# Interface edits in a minibinder against a Rho-binding antiterminator

The target is a Rho-binding antiterminator from Cytophagales. Its site is a helix face that mixes hydrophobic and acidic side chains, together with a nearby loop.

Target sequence: MKITKRTGPSLLKVEKPYKPISCSFYDYLEAYIIEGSSHKVIYKNEKGSVETIYVKLYDLKTTSGEEFLYLDNGTALRLDKLIGIDEILVDQFPKTC

Starting 81-residue minibinder: SEEERKLLREFLMALLEAMRKSPKEVRRVIKEYRERLKEIGSESARELIELLEEVEKMPEEEAMEMGRVVLREIMRILRAQ

Co-folded model of the target and the binder:
């Protein structure tokens, strides 16, 4: 099936809907951005494999209901792909604020 | 001031670390940084110091929730720069 390209979100990928992360964990991300040091970021790449990098976090932005973490290596990481930062795992945080 | 901002960044990181450990650590960090903020005597930190004094009066089991309240206030101040 041929699928035409569109600006914004694409139906071509038929990916799982984005689920927001815990707002308690969001506080950690914002604090790390403000503090400005490098952190070990653990995430699931596009192939589904786990990667680990050491980068600074510089921004958080929401685009079309999806939340992205901007890293200083040029990566924009959708937050549902984030596994953890340093010793802190996303799954350790409750869904409620 | 630059000194105040550095202290607030230090407080932010210490508070995050304490919240990963225990309510006792959260209370210890809040007390330490309230005392250090008072030593600077900054007018801009007065409302934060008042918040910290109130949080220190609360039971230990409230410390994690109040830690998040304090965390957000520190970030608000730092962002206002």
């Amino acid at each position: 099936m041929k699928i035409t390209k569109r600006t914004g979100p694409s139906l071509l990928k038929v990916e799982k809907p984005y689920k927001p992360i815990s707002c308690s964990f969001y506080d950690y991300l914002e604090a790390y951005i403000i503090e400005g040091s490098s952190h070990k970021v653990i995430y699931k790449n596009e192939k589904g494999s786990v990667e680990t990098i050491y980068v600074k976090l510089y921004d958080l932005k929401t685009t079309s209901g999806e939340e992205f973490l901007y890293l200083d290596n040029g990566t924009a990481l959708r937050l549902d792909k984030l596994i953890g930062i340093d010793e802190i795992l996303v799954d350790q945080f409750p869904k409620t604020c | 001031s630059e000194e105040e901002r550095k202290l607030l960044r230090e407080f932010l990181m210490a508070l995050l670390e304490a919240m990963r450990k225990s309510p006792k650590e959260v209370r210890r960090v809040i007390k330490e940084y309230r005392e250090r903020l008072k030593e600077i005597g900054s007018e801009s930190a007065r409302e934060l110091i008042e918040l910290l004094e109130e949080v220190e009066k609360m039971p230990e089991e409230e410390a994690m929730e109040m830690g998040r309240v304090v965390l957000r206030e520190i970030m608000r101040i730092l962002r206002a720069q």

Initially, binder helix 1 lies against target Tyr28, Ala31, Tyr32, Ile34, Glu35 and Ile88. Binder helix 4 also covers Ala31 and Ile34 and forms salt bridges to target Asp27 and Glu30. All structures and outcomes here are computed, and none is measured. Each candidate is compared with its parent, the best design so far, and edits always refer to binder positions.

## p.Arg9Lys

The p.Arg9Lys candidate is a better predicted binder and becomes the parent. In helix 1, arginine only grazes target Ile34, whereas lysine, in a shifted pose, lies against target Glu35 and hydrogen-bonds to its backbone. The shorter cationic side chain may fit this acidic spot better.

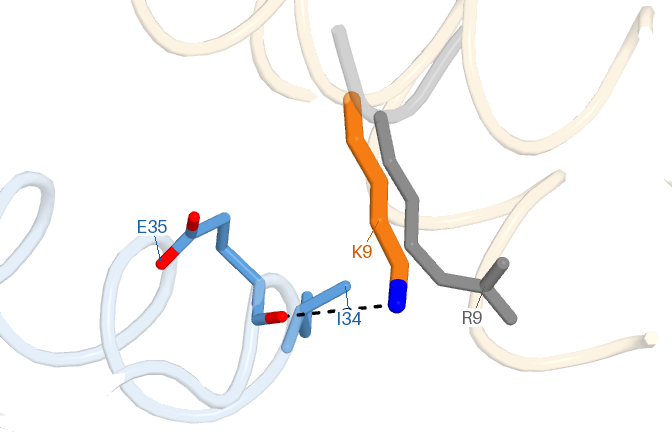
p.Arg9Lys beside target Ile34 and Glu35, with the old side chain gray, the new one orange and target residues blue. Dashes in these pictures mark polar contacts in a single prediction; the description keeps to bonds found in a majority of the models.

## p.Arg20Val

The edit p.Arg20Val is expected to help and is carried forward. This helix 1 position keeps its contacts with target Tyr28 and Ile88 and adds Phe93. As the pose shifts, binder Leu16 reaches target Tyr32 and binder Met19 reaches target Tyr28. A compact, nonpolar side chain plausibly suits this hydrophobic patch better than a long, charged one.

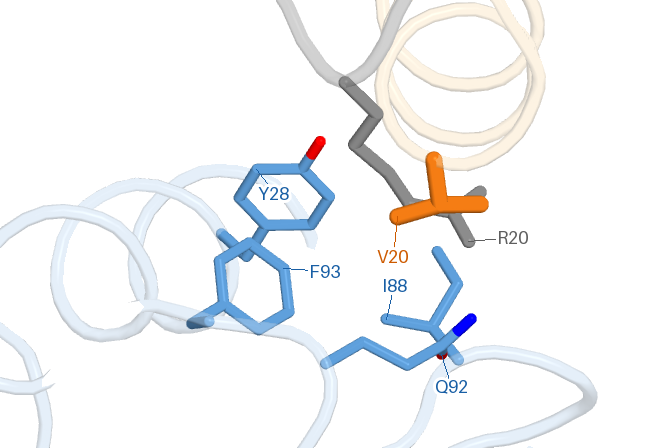
p.Arg20Val with target Tyr28, Ile88, Gln92 and Phe93.

## p.Val69Leu

With p.Val69Leu, predicted binding is essentially unchanged, and the parent stays. This helix 4 position loses its contact with target Ile3, while binder Arg68 gains a salt bridge to target Asp27. The changes may offset each other, or both may matter little.

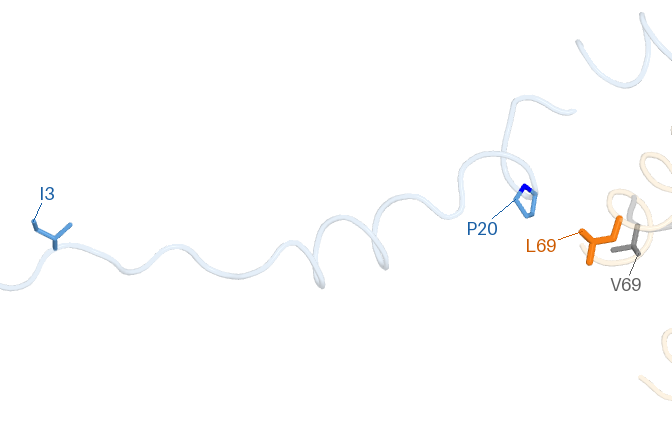
p.Val69Leu with target Ile3 and Pro20.

## p.Val20Leu/p.Glu62Gln/p.Arg72Ile

Together, these edits give a poorer predicted binder and are dropped. Leu20 keeps valine's partners, position 62 stays off the target, and Ile72 in helix 4 forfeits arginine's salt bridge to target Asp27. The pose shifts, separating binder Leu16 from target Tyr32 and binder Met19 from target Tyr28. Extra bulk at 20 or lost charge at 72 could contribute, but neither is isolated.

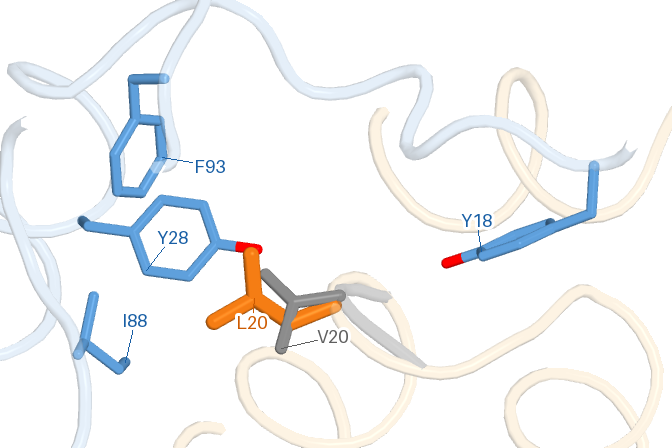
p.Val20Leu with target Tyr18, Tyr28, Ile88 and Phe93, the old binder overlaid on the new pose.

## p.Glu17Tyr/p.Ile74Ala/p.Met75Leu

This combination is predicted to be neutral and is not kept. Tyr17 rests on target Ile88, which glutamate only brushes, and hydrogen-bonds to target Asp86. Leu75 keeps methionine's partners, and position 74 has none. Other binder contacts trade off, perhaps evenly: Arg68 meets target Cys97 and Leu71 meets target Tyr28, but that tyrosine loses Val20 and its backbone hydrogen bond with Leu16.

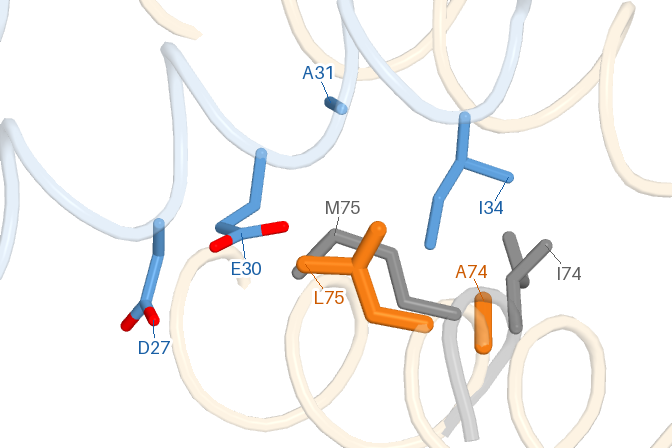
p.Ile74Ala/p.Met75Leu with target Asp27, Glu30, Ala31 and Ile34.

## p.Lys9Glu/p.Glu62Arg/p.Glu65Arg

These charge reversals are expected to hurt severely and are discarded. Glu9 nearly loses the contact that lysine makes with target Glu35, although binder Arg68 gains a salt bridge to target Asp27. Positions 62 and 65 make no lasting contact before or after. Repulsion at position 9 is a reasonable inference, though the other edits may contribute.

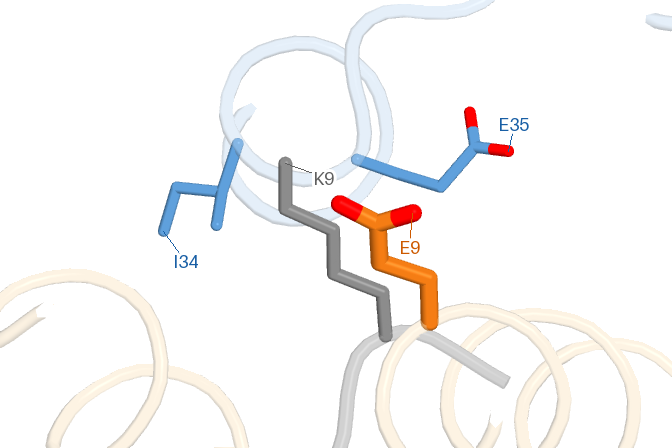
p.Lys9Glu with target Ile34 and Glu35.

## p.Leu78Met

Predicted binding holds level with p.Leu78Met, so the parent remains. Either side chain rests on target Ile34 from helix 4, suggesting that both supply enough nonpolar surface.

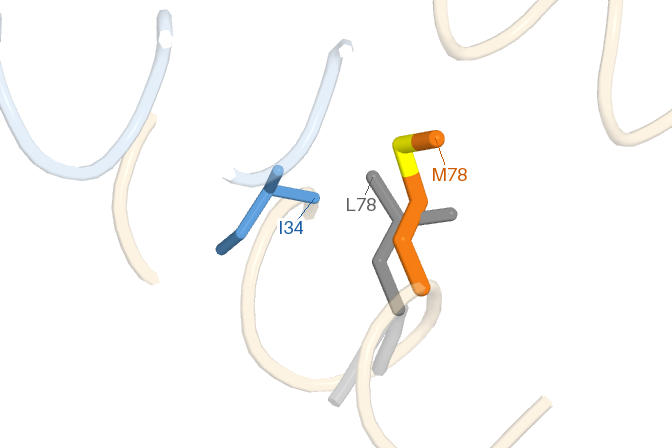
p.Leu78Met beside target Ile34.

## p.Arg79Lys

The p.Arg79Lys candidate is a comparable predicted binder and is not adopted. Lysine, near the end of helix 4, still touches target Ile34 but lacks arginine's salt bridge to target Glu30, which therefore seems dispensable.

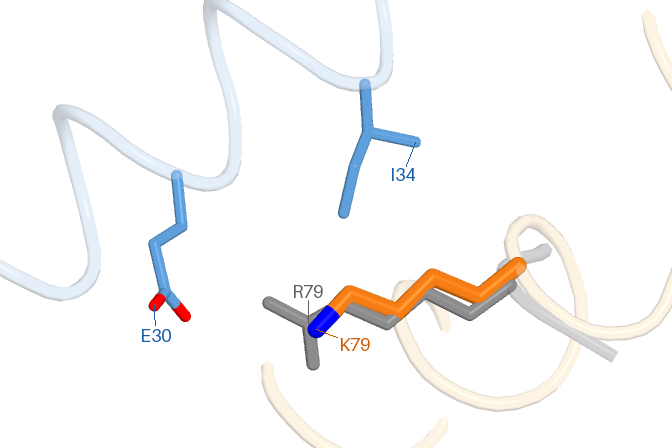
p.Arg79Lys with target Glu30 and Ile34.

## p.Gly67Ala

Little effect is expected from p.Gly67Ala, and glycine stays. Neither residue engages the target from this helix 4 position. Alanine generally favors helices, but no benefit shows here.

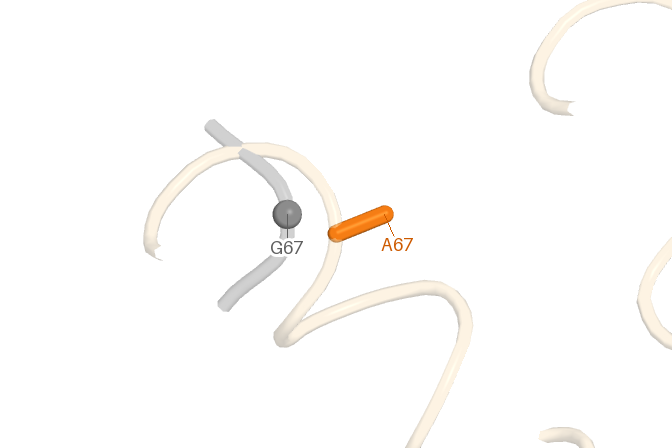
p.Gly67Ala, with no target residue near enough to draw.

## p.Lys9Asn

The edit p.Lys9Asn yields a poorer predicted binder and is dropped. The pose shifts, but asparagine still contacts target Glu35, so contacts alone do not explain the result. Loss of lysine's charge or reach may matter.

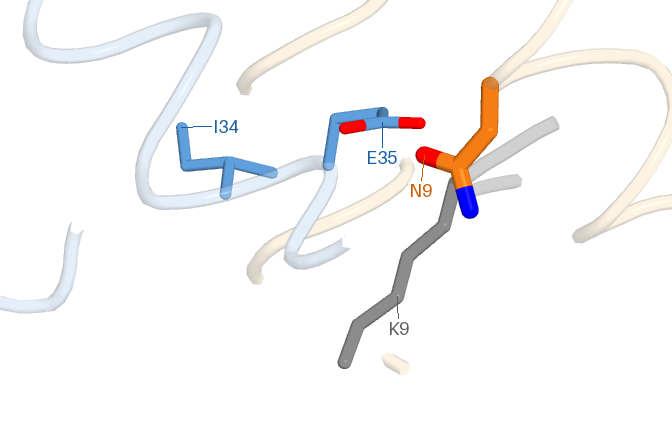
p.Lys9Asn with target Ile34 and Glu35.

## p.Met13Tyr/p.Glu17Tyr/p.Glu62Met

This candidate is a much poorer predicted binder and is set aside. In helix 1, Tyr13 keeps target Tyr32 but exchanges Ala31 and Glu35 for His39 and a hydrogen bond to Asp86. Position 17 moves from grazing target Ile88 to lying against Glu87, and position 62 remains unengaged. A rigid ring at 13 may fit the target helix less well than methionine, although that edit is not tested alone.

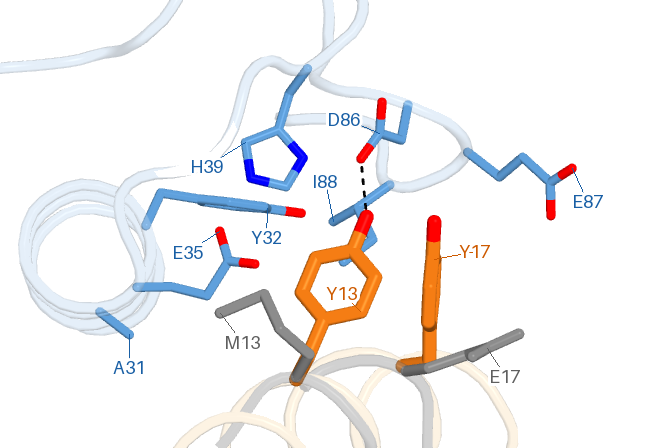
p.Met13Tyr/p.Glu17Tyr with target Ala31, Tyr32, Glu35, His39, Asp86, Glu87 and Ile88.

## p.Leu16Asn

The edit p.Leu16Asn is expected to hurt and is not kept. Asparagine still touches target Tyr28 and Ala31 and hydrogen-bonds to the Tyr28 backbone, but loses Tyr32. In the shifted pose, binder Met19 leaves target Tyr28 while binder Leu12 meets target Ile34. A polar amide probably sits poorly on this largely nonpolar surface.

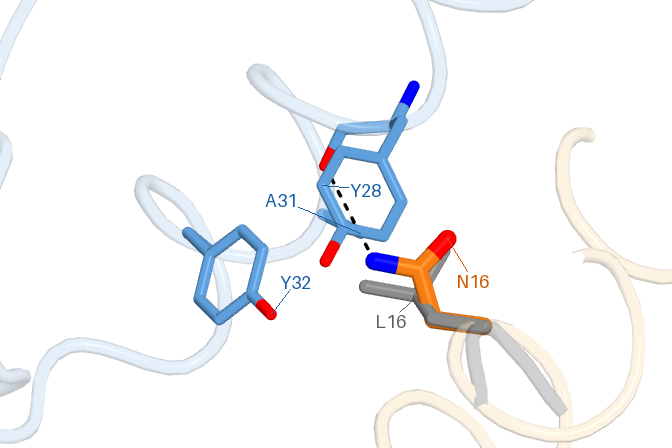
p.Leu16Asn with target Tyr28, Ala31 and Tyr32, the old binder overlaid on the new pose.

## p.Arg68Glu

The reversal p.Arg68Glu leaves predicted binding about the same, and the parent stands. Arginine only skims target Ser24, and glutamate only Ser22, so the position appears peripheral. The pose shifts: binder Lys9 gains a hydrogen bond to the target Glu35 backbone, while binder Leu16 loses its backbone bond to target Tyr28.

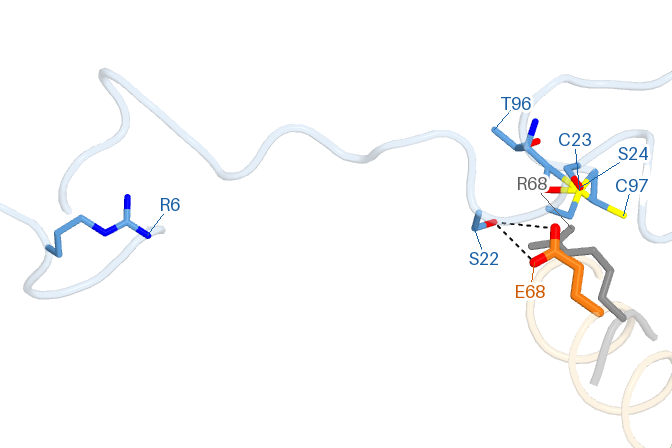
p.Arg68Glu with target Arg6, Ser22, Cys23, Ser24, Thr96 and Cys97.

## p.Lys9Pro

A poorer predicted binder results from p.Lys9Pro, so lysine stays. Proline retains little of the contact with target Glu35. It lacks a positive charge and may also distort helix 1.

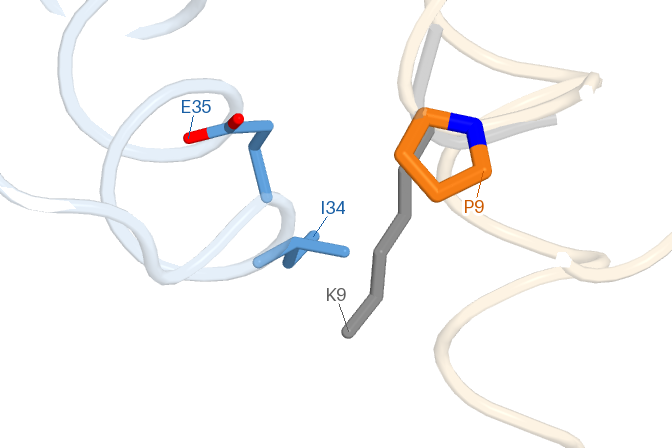
p.Lys9Pro with target Ile34 and Glu35.

## p.Met75Leu

Alone, p.Met75Leu is predicted to make little difference and is not carried forward. Leucine keeps target Glu30 and Ala31 but loses Ile34. A similarly sized hydrophobic residue apparently suffices here.

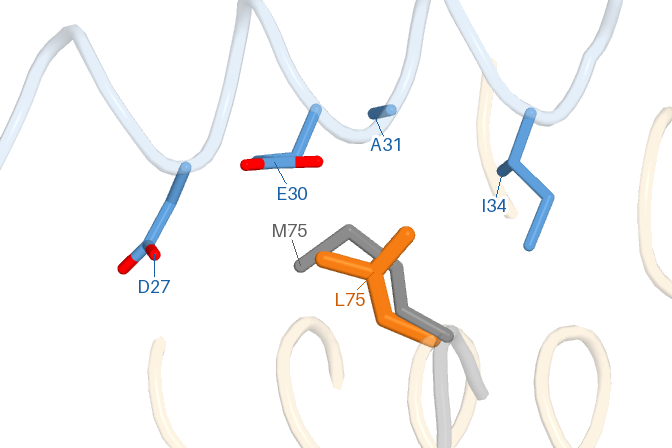
p.Met75Leu with target Asp27, Glu30, Ala31 and Ile34.

## p.Lys9Trp

Introducing p.Lys9Trp is expected to hurt, and the parent is retained. Tryptophan keeps target Glu35 and adds Ala31, but the pose shifts and binder Met13 loses target Ala31, Tyr32 and Glu35. The bulky ring may displace Met13, a cost apparently not repaid by binder Leu16 reaching target Asp27 or by new salt bridges from binder Arg68 and Arg72.

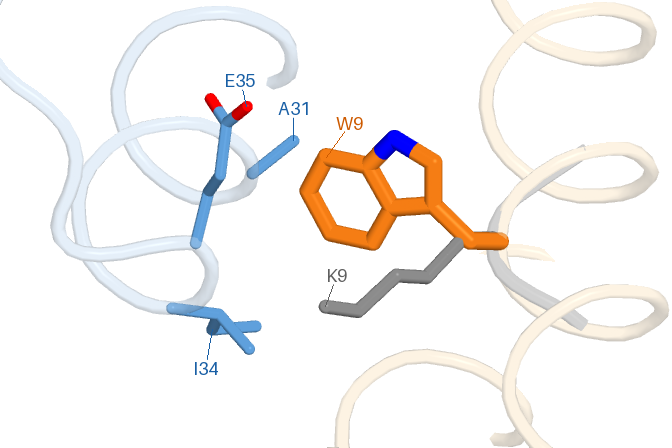
p.Lys9Trp with target Ala31, Ile34 and Glu35, the old binder overlaid on the new pose.

## p.Val20Arg/p.Met58Arg/p.Met75Ala

These edits make a far poorer predicted binder and are discarded. Arg20 keeps target Ile88 but trades Tyr28 and Phe93 for a salt bridge to Glu87. Ala75 loses target Glu30 and Ala31 and scarcely reaches Ile34, while loop position 58 loses a faint contact with target Met1. The shifted pose also parts binder Met13 from target Ala31 and breaks the backbone bond from binder Leu16 to target Tyr28. Reduced hydrophobic packing is a likely cause, though each edit's share is unknown.

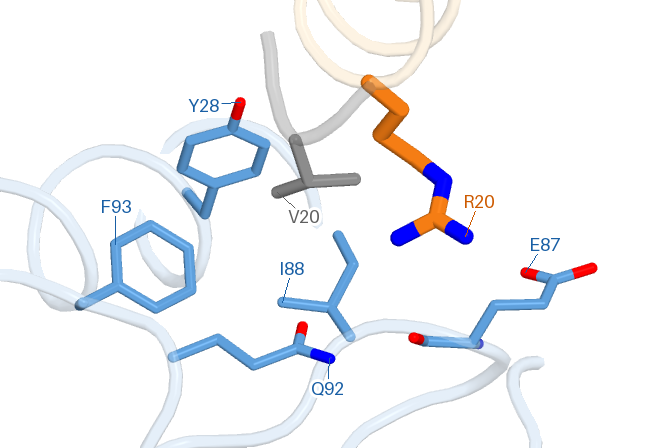
p.Val20Arg with target Tyr28, Glu87, Ile88, Gln92 and Phe93.

## p.Leu16Met/p.Glu62Asp/p.Leu71Phe

This candidate is a better predicted binder and becomes the parent. Met16 preserves leucine's contacts, and position 62 still has none. In helix 4, Phe71 lies against target Asp27, Tyr28 and Ala31, where leucine only brushes Asp27 and Ala31. Meanwhile, binder Val20 loses target Tyr28, and binder Arg72 loses its salt bridge to target Asp27. The ring's broader packing may explain the gain, but no candidate isolates it.

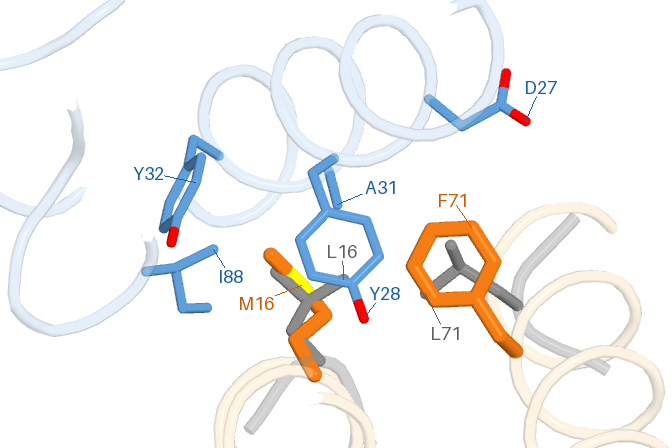
p.Leu16Met/p.Leu71Phe with target Asp27, Tyr28, Ala31, Tyr32 and Ile88.

## p.Arg9Lys/p.Leu16Met/p.Arg20Val/p.Glu62Asp/p.Leu71Phe

The best design overall carries these edits. It is a far better predicted binder than the starting design, and its interface is modelled with confidence.

Final sequence: SEEERKLLKEFLMALMEAMVKSPKEVRRVIKEYRERLKEIGSESARELIELLEEVEKMPEEDAMEMGRVVFREIMRILRAQ

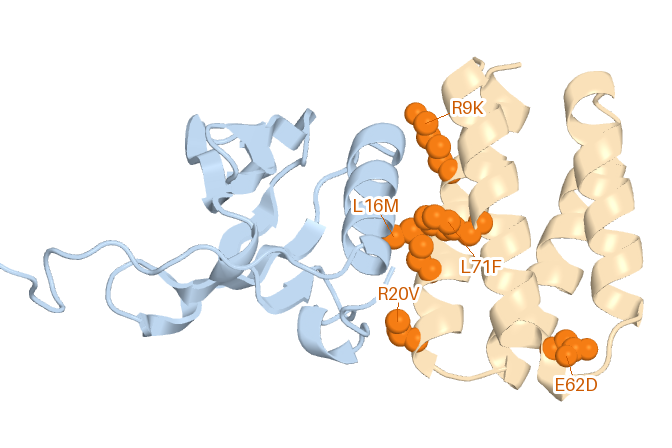
The final complex, with the target pale blue, the binder pale orange and side chains that differ from the start as orange spheres.

The predictions favor nonpolar coverage of target Tyr28, Ala31, Tyr32 and Ile34. On binder helix 1, this means methionine at 13 and methionine or leucine at 16, supported by Leu12 and Met19, with compact Val20 against target Ile88 and Phe93. At binder position 9, beside target Glu35, lysine is preferred to arginine, asparagine, proline and tryptophan. On binder helix 4, the favored design has aromatic Phe71, and either methionine or leucine serves at 75 and 78.

The predictions disfavor a polar amide at binder position 16 and arginine at 20. Combined edits also caution, less directly, against glutamate at 9, tyrosine at 13 and alanine at 75. Salt bridges to target Asp27 and Glu30 appear less important than close hydrophobic fit.